# Mutating a minibinder against an IS200-like transposase protein

The target was a transposase IS200-like domain-containing protein from Candidatus Roizmanbacteria.

Target sequence: MLKDCTTGTSYYIKCTTKHYIALFSSAALCIQMIQLMKFYQYQSFGKSFSRALYVQDAPRIPLACIHAYCLLPYEYHMLIQQKSHLGIVTFVRQCNEAITRYYNLLFKHTGRIFDKELTCLEIPLLSTEQVKNSIHELPFYALPPSIPYSWKQYPWSSRHEPIQIAGE

Starting binder: RVIALVFRELATPAAIEHAVARARDPSDFSDPSTEQGRRNRRFLRDVLEYAPERLTPDRRRVIEEYLARR

The predicted pose of the binder on its target:
Amino acid sequence: MLKDCTTGTSYYIKCTTKHYIALFSSAALCIQMIQLMKFYQYQSFGKSFSRALYVQDAPRIPLACIHAYCLLPYEYHMLIQQKSHLGIVTFVRQCNEAITRYYNLLFKHTGRIFDKELTCLEIPLLSTEQVKNSIHELPFYALPPSIPYSWKQYPWSSRHEPIQIAGE
Amino acid sequence: RVIALVFRELATPAAIEHAVARARDPSDFSDPSTEQGRRNRRFLRDVLEYAPERLTPDRRRVIEEYLARR
């Protein structure tokens, strides 16, 4: 369970949407999710992403550090390291809740957009580079061959659009 | 082993379908000296090793014939 993650340890996380919700087929939603992930790597002290845009706040205390990610139409994958107690569970909940509100507003949808179950696997330090590389290779396997650009140019991953690592 | 578990999460039905389609008609992926050919071959070897139950007998045969080529 995400509540049982250990501070200092890295985890592979996969979240999947409902089968009829191609969440990350929209560039606007991908851009929004990347901004949410950057923001929620730190404690927000109860403030939402949209509220924080208008108020400069207290010191940045890291919750989690994203080492790699890939956004695919019906799922996202990340290699993430916990930086504070309950950091990963808080990060995932905040990102998923915020992107759900944004999706529901934009597409006039109600209810959940993610499956209740997610995957969380503890990743030993010696395996982190291999997992990171696997996440970056996902577009080669997961995208249809007919897409107009090569998998190396897929924009919605940390291979192309890195996120500044929290707590560095 | 955690790498196998991660691979099983990456080997989605869509990913397997795409890799098998490449194996059925490998003109762009027939040359194992190319990066794309090596990646598709490696992925399908890993499916046979770590997630063979996700393959129909037909798909397994296609993969095995593809991998037997140079």

All structures and binding outcomes here were computed, and none was checked by experiment.

## 1. V2N

Binder V2, in helix 1, rested against target P124. Basically, V2N pushed predicted binding downward, and the starting design remained the current lead. Asparagine hydrogen-bonded to the backbone of target E122 but gave up the proline contact, suggesting that nonpolar packing was worth more here.

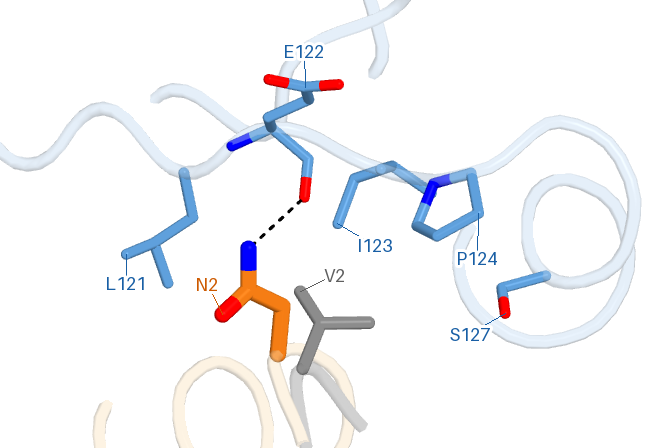
V2N near target E122 and P124, with the old side chain gray, the new one orange and target residues blue. Here and below, any dashes link polar atoms that lie close in one sampled model; the text goes by what most predictions agree on, which may be fewer bonds.

## 2. H18N, F29Y, R39I

Binder H18 (helix 2) hydrogen-bonded to the target backbone at Y141 and L143, F29 (loop) touched target F140, and R39 (helix 3) formed a salt bridge with target E137. In this model, the three mutations appeared to improve binding, and the candidate became the current lead.

N18 kept both hydrogen bonds, Y29 still met F140, and I39 lay against target E137, F140 and W151 without the salt bridge. Binder E35 gained a salt bridge to target R159. No single mutation could be credited.

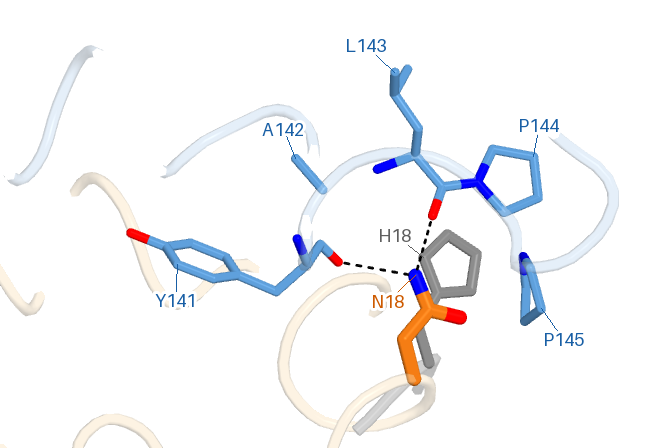
H18N beside the target stretch from Y141 to P145.

## 3. L10Q

Binder L10, in helix 1, contacted target Y12, S134 and L138. With L10Q, the binder was predicted to hold the target more firmly, and the mutation was carried forward. Glutamine stayed against L138 and hydrogen-bonded to S134, probably a better match for this partly polar patch.

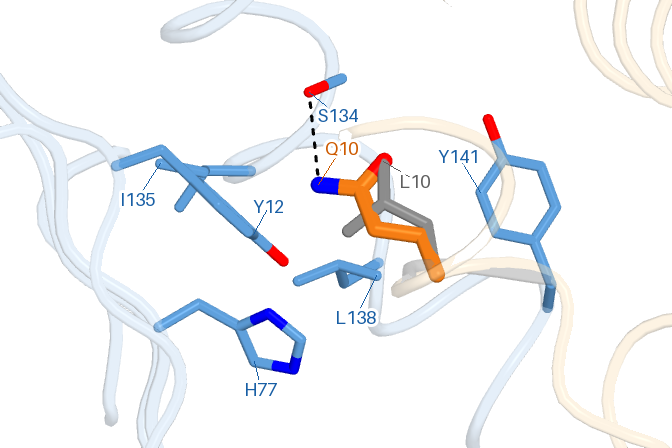
L10Q among target Y12, S134 and L138.

## 4. L5Y

Binder L5, in helix 1, leaned on target L121. Given L5Y, the candidate was expected to bind about as well as the current lead, which was retained. Tyrosine touched the same leucine, its ring and hydroxyl apparently adding nothing.

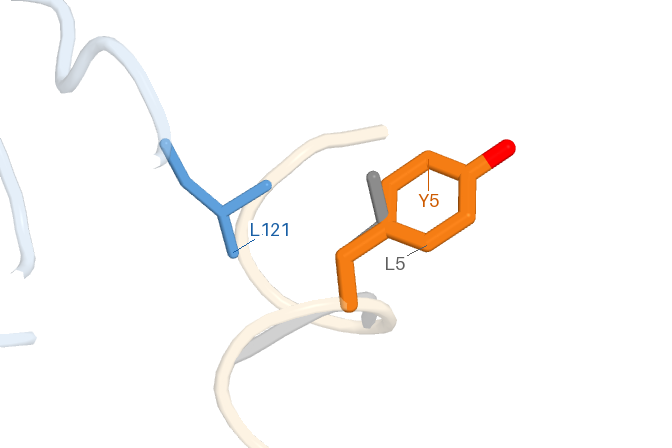
L5Y next to target L121.

## 5. A4P, P26Y, N40L

Binder A4 (helix 1) and P26 (loop) had no lasting target contact, while N40 (helix 3) touched target F140. After these mutations, the modelled binder engaged the target more readily and became the current lead.

Y26 reached target P145, P4 stayed clear of the target, and L40 only grazed target Y141. Aromatic rings pack well on proline, so Y26 was a plausible contributor, though this candidate did not isolate it.

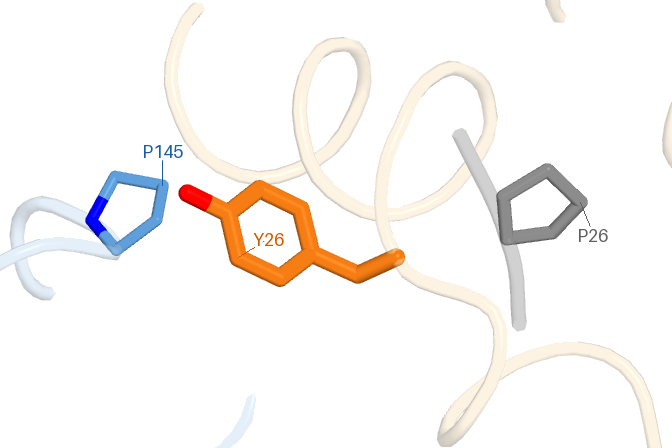
P26Y near target P145, with the old binder laid onto the new pose.

## 6. N18V, Q36V, I39Y

Binder N18 hydrogen-bonded to the backbone of target A142. In helix 3, Q36 touched target F140 and W151, and I39 touched target E137 and F140. Together, the mutations pushed predicted binding sharply downward and were dropped.

V18 merely brushed the target, V36 lost W151, and Y39 exchanged F140 for W151. Valine's side chain cannot hydrogen-bond, which may have been part of the cost.

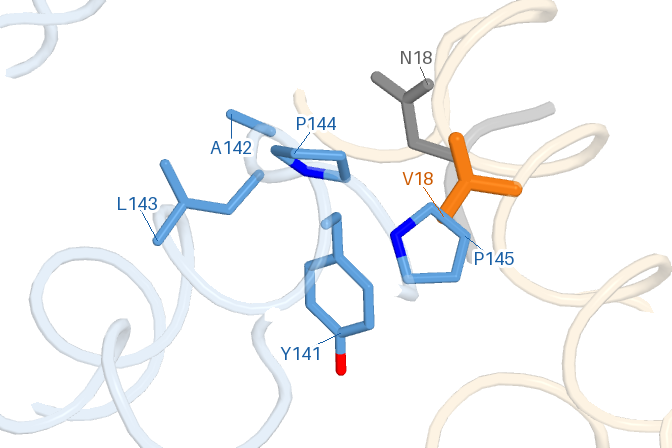
N18V beside target Y141, A142, L143 and P145.

## 7. I39D

Binder I39 lay against target E137 and F140. In this model, I39D appeared to leave binding far weaker, so isoleucine stayed. Aspartate gained a backbone hydrogen bond with target Y141, but lost the F140 packing and put a negative charge beside E137. Repulsion and lost nonpolar contact probably both mattered.

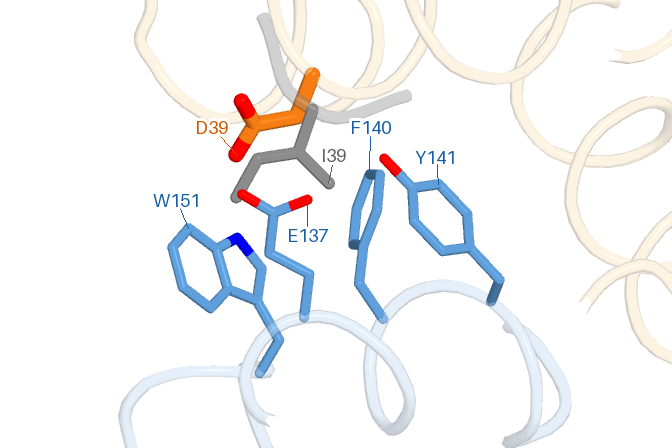
I39D among target E137, F140, Y141 and W151.

## 8. A19V

Binder A19, in helix 2, sat against target Y141, their backbones sharing a hydrogen bond. Given A19V, the candidate was expected to fall short of the current lead in binding. Valine still touched Y141 but the bond disappeared, perhaps because its branched side chain prevented a close approach.

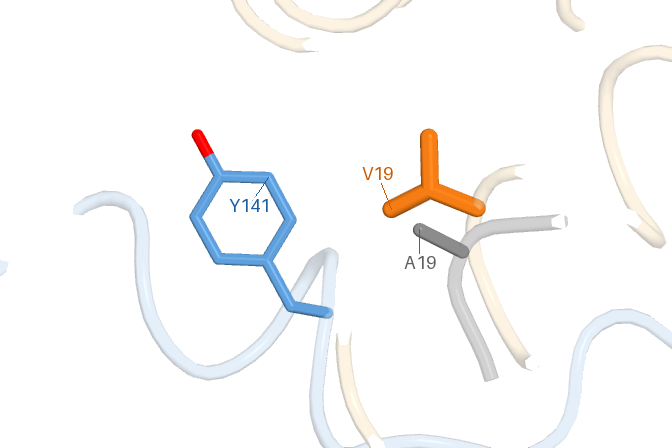
A19V next to target Y141.

## 9. Y26S

Binder loop residue Y26 rested on target P145. After Y26S, the modelled binder engaged the target less readily, and tyrosine was kept. Serine made no lasting contact, supporting the idea that the ring's reach to P145 was useful.

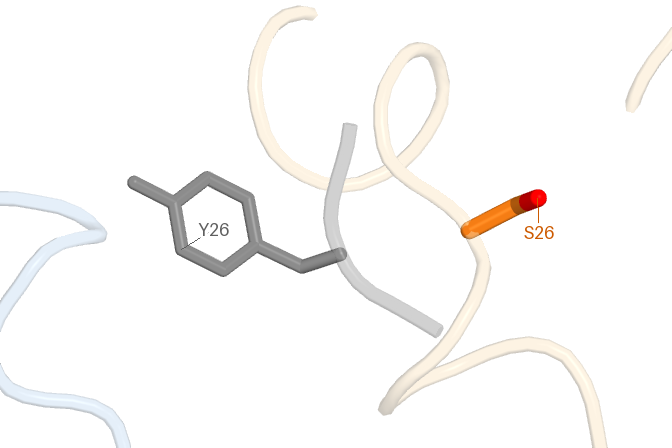
Y26S, with the old binder laid onto the new pose and no target residue close enough to draw.

## 10. E9T, A19V, Y26F

Binder E9 (helix 1) formed a salt bridge with target K14 and a hydrogen bond with target T119; A19 and Y26 met target Y141 and P145, respectively. Basically, this set pushed predicted binding downward and was discarded.

T9 lost both of those bonds, V19 lost its backbone bond, and F26 did not hold P145. A19V had already hurt alone, so the other mutations' shares were unclear.

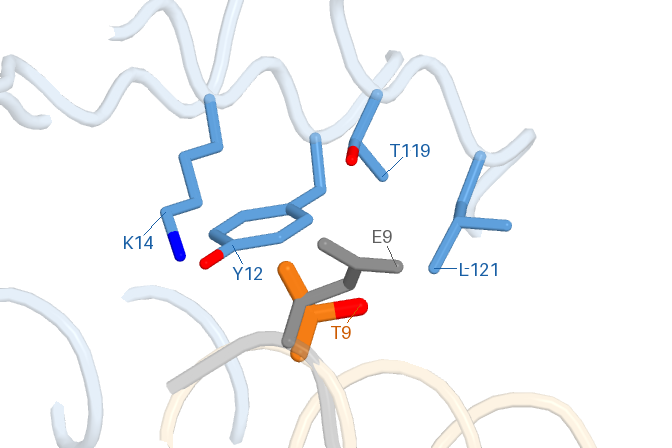
E9T among target Y12, K14 and T119.

## 11. R22I

Binder R22, in helix 2, hydrogen-bonded to the target backbone at F140, Y141 and L143. In this model, R22I appeared to leave the binder worse at binding, and arginine stayed. Isoleucine retained only packing against F140. The site likely favored a long side chain able to donate several hydrogen bonds.

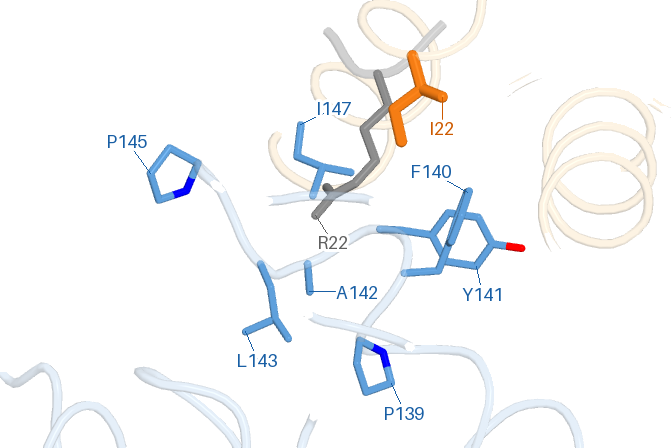
R22I near target F140, Y141, L143 and P145.

## 12. Q10L, Y29F, I39R

These mutations restored three starting residues. Binder Q10 hydrogen-bonded to target S134, Y29 bonded to the backbone of target F140, and I39 touched target E137 and F140. With the reversions, the binder was predicted to hold the target much less firmly, and none was kept.

R39 recovered its salt bridge to E137, but both hydrogen bonds vanished. Their loss plausibly outweighed the restored charge pair, consistent with the earlier gain from L10Q alone.

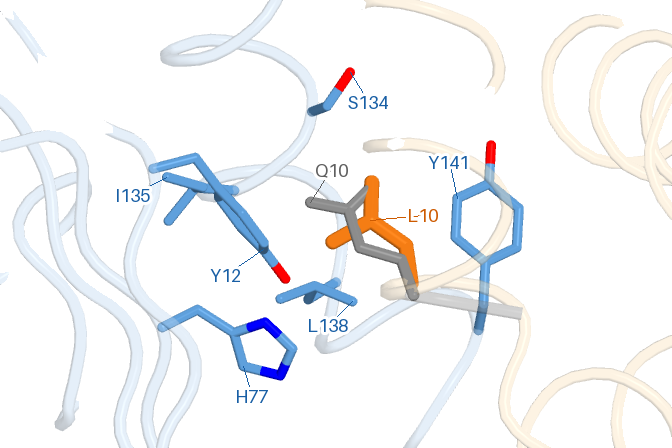
Q10L among target Y12, S134 and L138.

## 13. Y26V

Binder Y26 had target P145 as its only partner. Given Y26V, the candidate was expected to bind less well than the current lead. Like serine, valine made no lasting contact, suggesting that a nonpolar side chain without reach was insufficient.

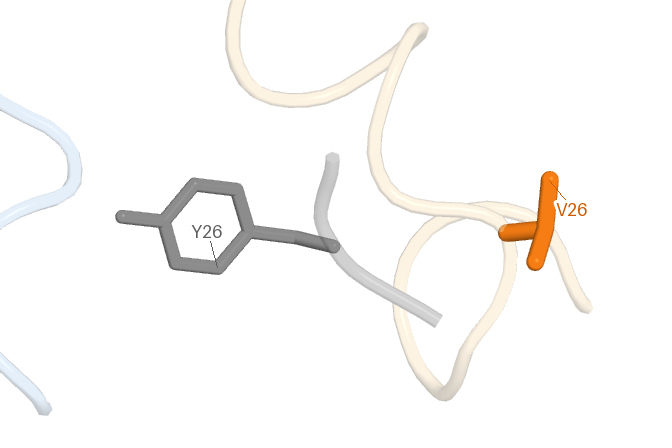
Y26V, with the old binder overlaid on the new pose and no target residue near enough to show.

## 14. A15L, A21F, Y29F

In binder helix 2, A15 touched target A142 and A21 grazed target P145. Binder Y29 contacted target W151 and bonded to the F140 backbone. After these mutations, the modelled binder engaged the target far less readily, and the current lead stood.

L15 shifted to target Y141, F21 settled on P145, and F29 lost its hydrogen bond and W151. Binder N18 also lost its bond to A142. Added bulk on helix 2, the missing hydroxyl, or both could have been responsible.

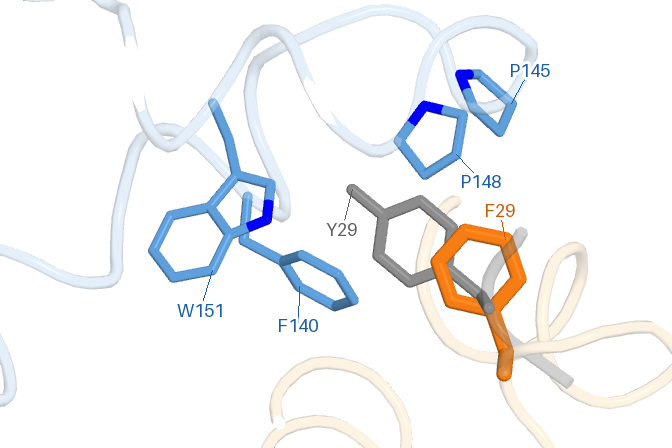
Y29F among target F140, P148 and W151.

## 15. E9Q, R42E, E65R

Binder E9 and R42 (helix 3) formed salt bridges with target K14 and E137, respectively; E65 (helix 4) had no lasting target contact. The combination pushed predicted binding downward and was set aside.

Q9 still hydrogen-bonded to target K14 and T119, while E42 and R65 held no partner. Losing two salt bridges was the likely cost, though neither was tested alone.

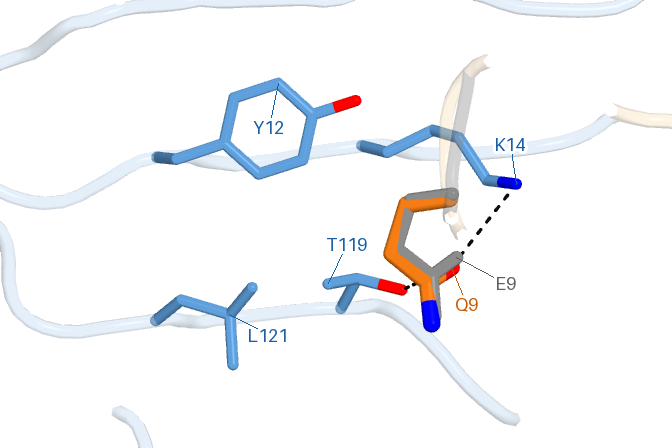
E9Q beside target Y12, K14 and T119.

## 16. E35W

Binder E35, in helix 3, touched target F140 and formed a salt bridge with target R159. In this model, E35W appeared to weaken binding greatly, so glutamate stayed. Tryptophan lay against target F140 and W151, but the salt bridge went, as did binder Y26's packing and Y29's hydrogen bond. The large ring may have disturbed its neighbors.

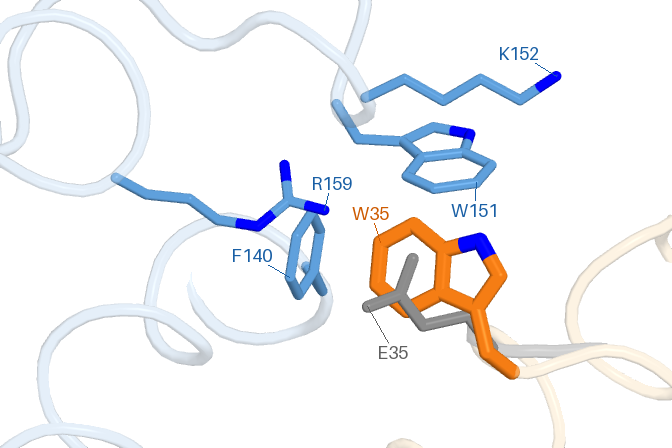
E35W among target F140, W151, K152 and R159.

## 17. A19K, R22M, Q36R

Binder A19 and R22 bonded to the target backbone around Y141, and Q36 touched target F140 and W151. With these mutations, the binder was predicted to hold the target far less firmly, and they were rejected.

K19 bonded to the F140 backbone instead, M22 lost all of arginine's hydrogen bonds, and R36 only skimmed F140. The single mutations at 19 and 22 suggested that both sites contributed.

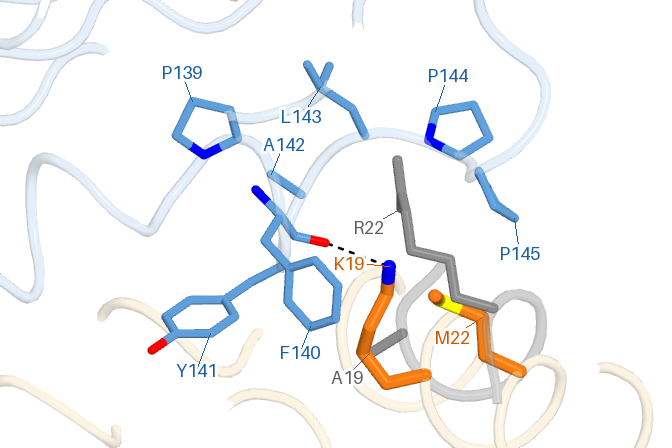
R22M and A19K along the target stretch from P139 to P145.

## The resulting design

Candidate 5 was best overall, carrying A4P, L10Q, H18N, P26Y, F29Y, R39I and N40L. It was predicted to bind far better than the start, with a confidently modelled interface.

Final sequence: RVIPLVFREQATPAAIENAVARARDYSDYSDPSTEQGRILRRFLRDVLEYAPERLTPDRRRVIEEYLARR

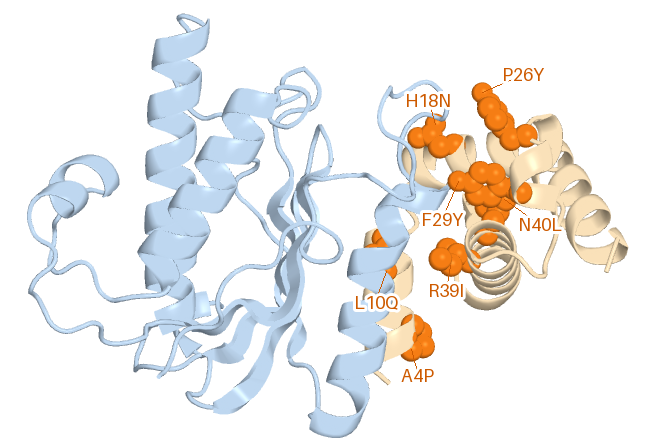
The final complex, with the target pale blue, the binder pale orange and mutated side chains as orange spheres.

The predictions favored a binder that both covered the target's F140–P145 stretch and hydrogen-bonded to its backbone. Single mutations supported a small residue at binder position 19, arginine at 22, tyrosine at 26, glutamate at 35 and isoleucine over aspartate at 39. Binder N18 and Y29 added bonds to the target backbone, but were tested only in combinations.

On helix 1, the predictions favored nonpolar V2 against target P124 and polar Q10 at target S134, while position 5 tolerated tyrosine. Combined mutations suggested keeping binder E9 and R42 opposite target K14 and E137. The changes to avoid were negative charge beside target E137, bulk at binder 19, short side chains at 26, and trading the polar bonds at 22 or 35 for nonpolar packing.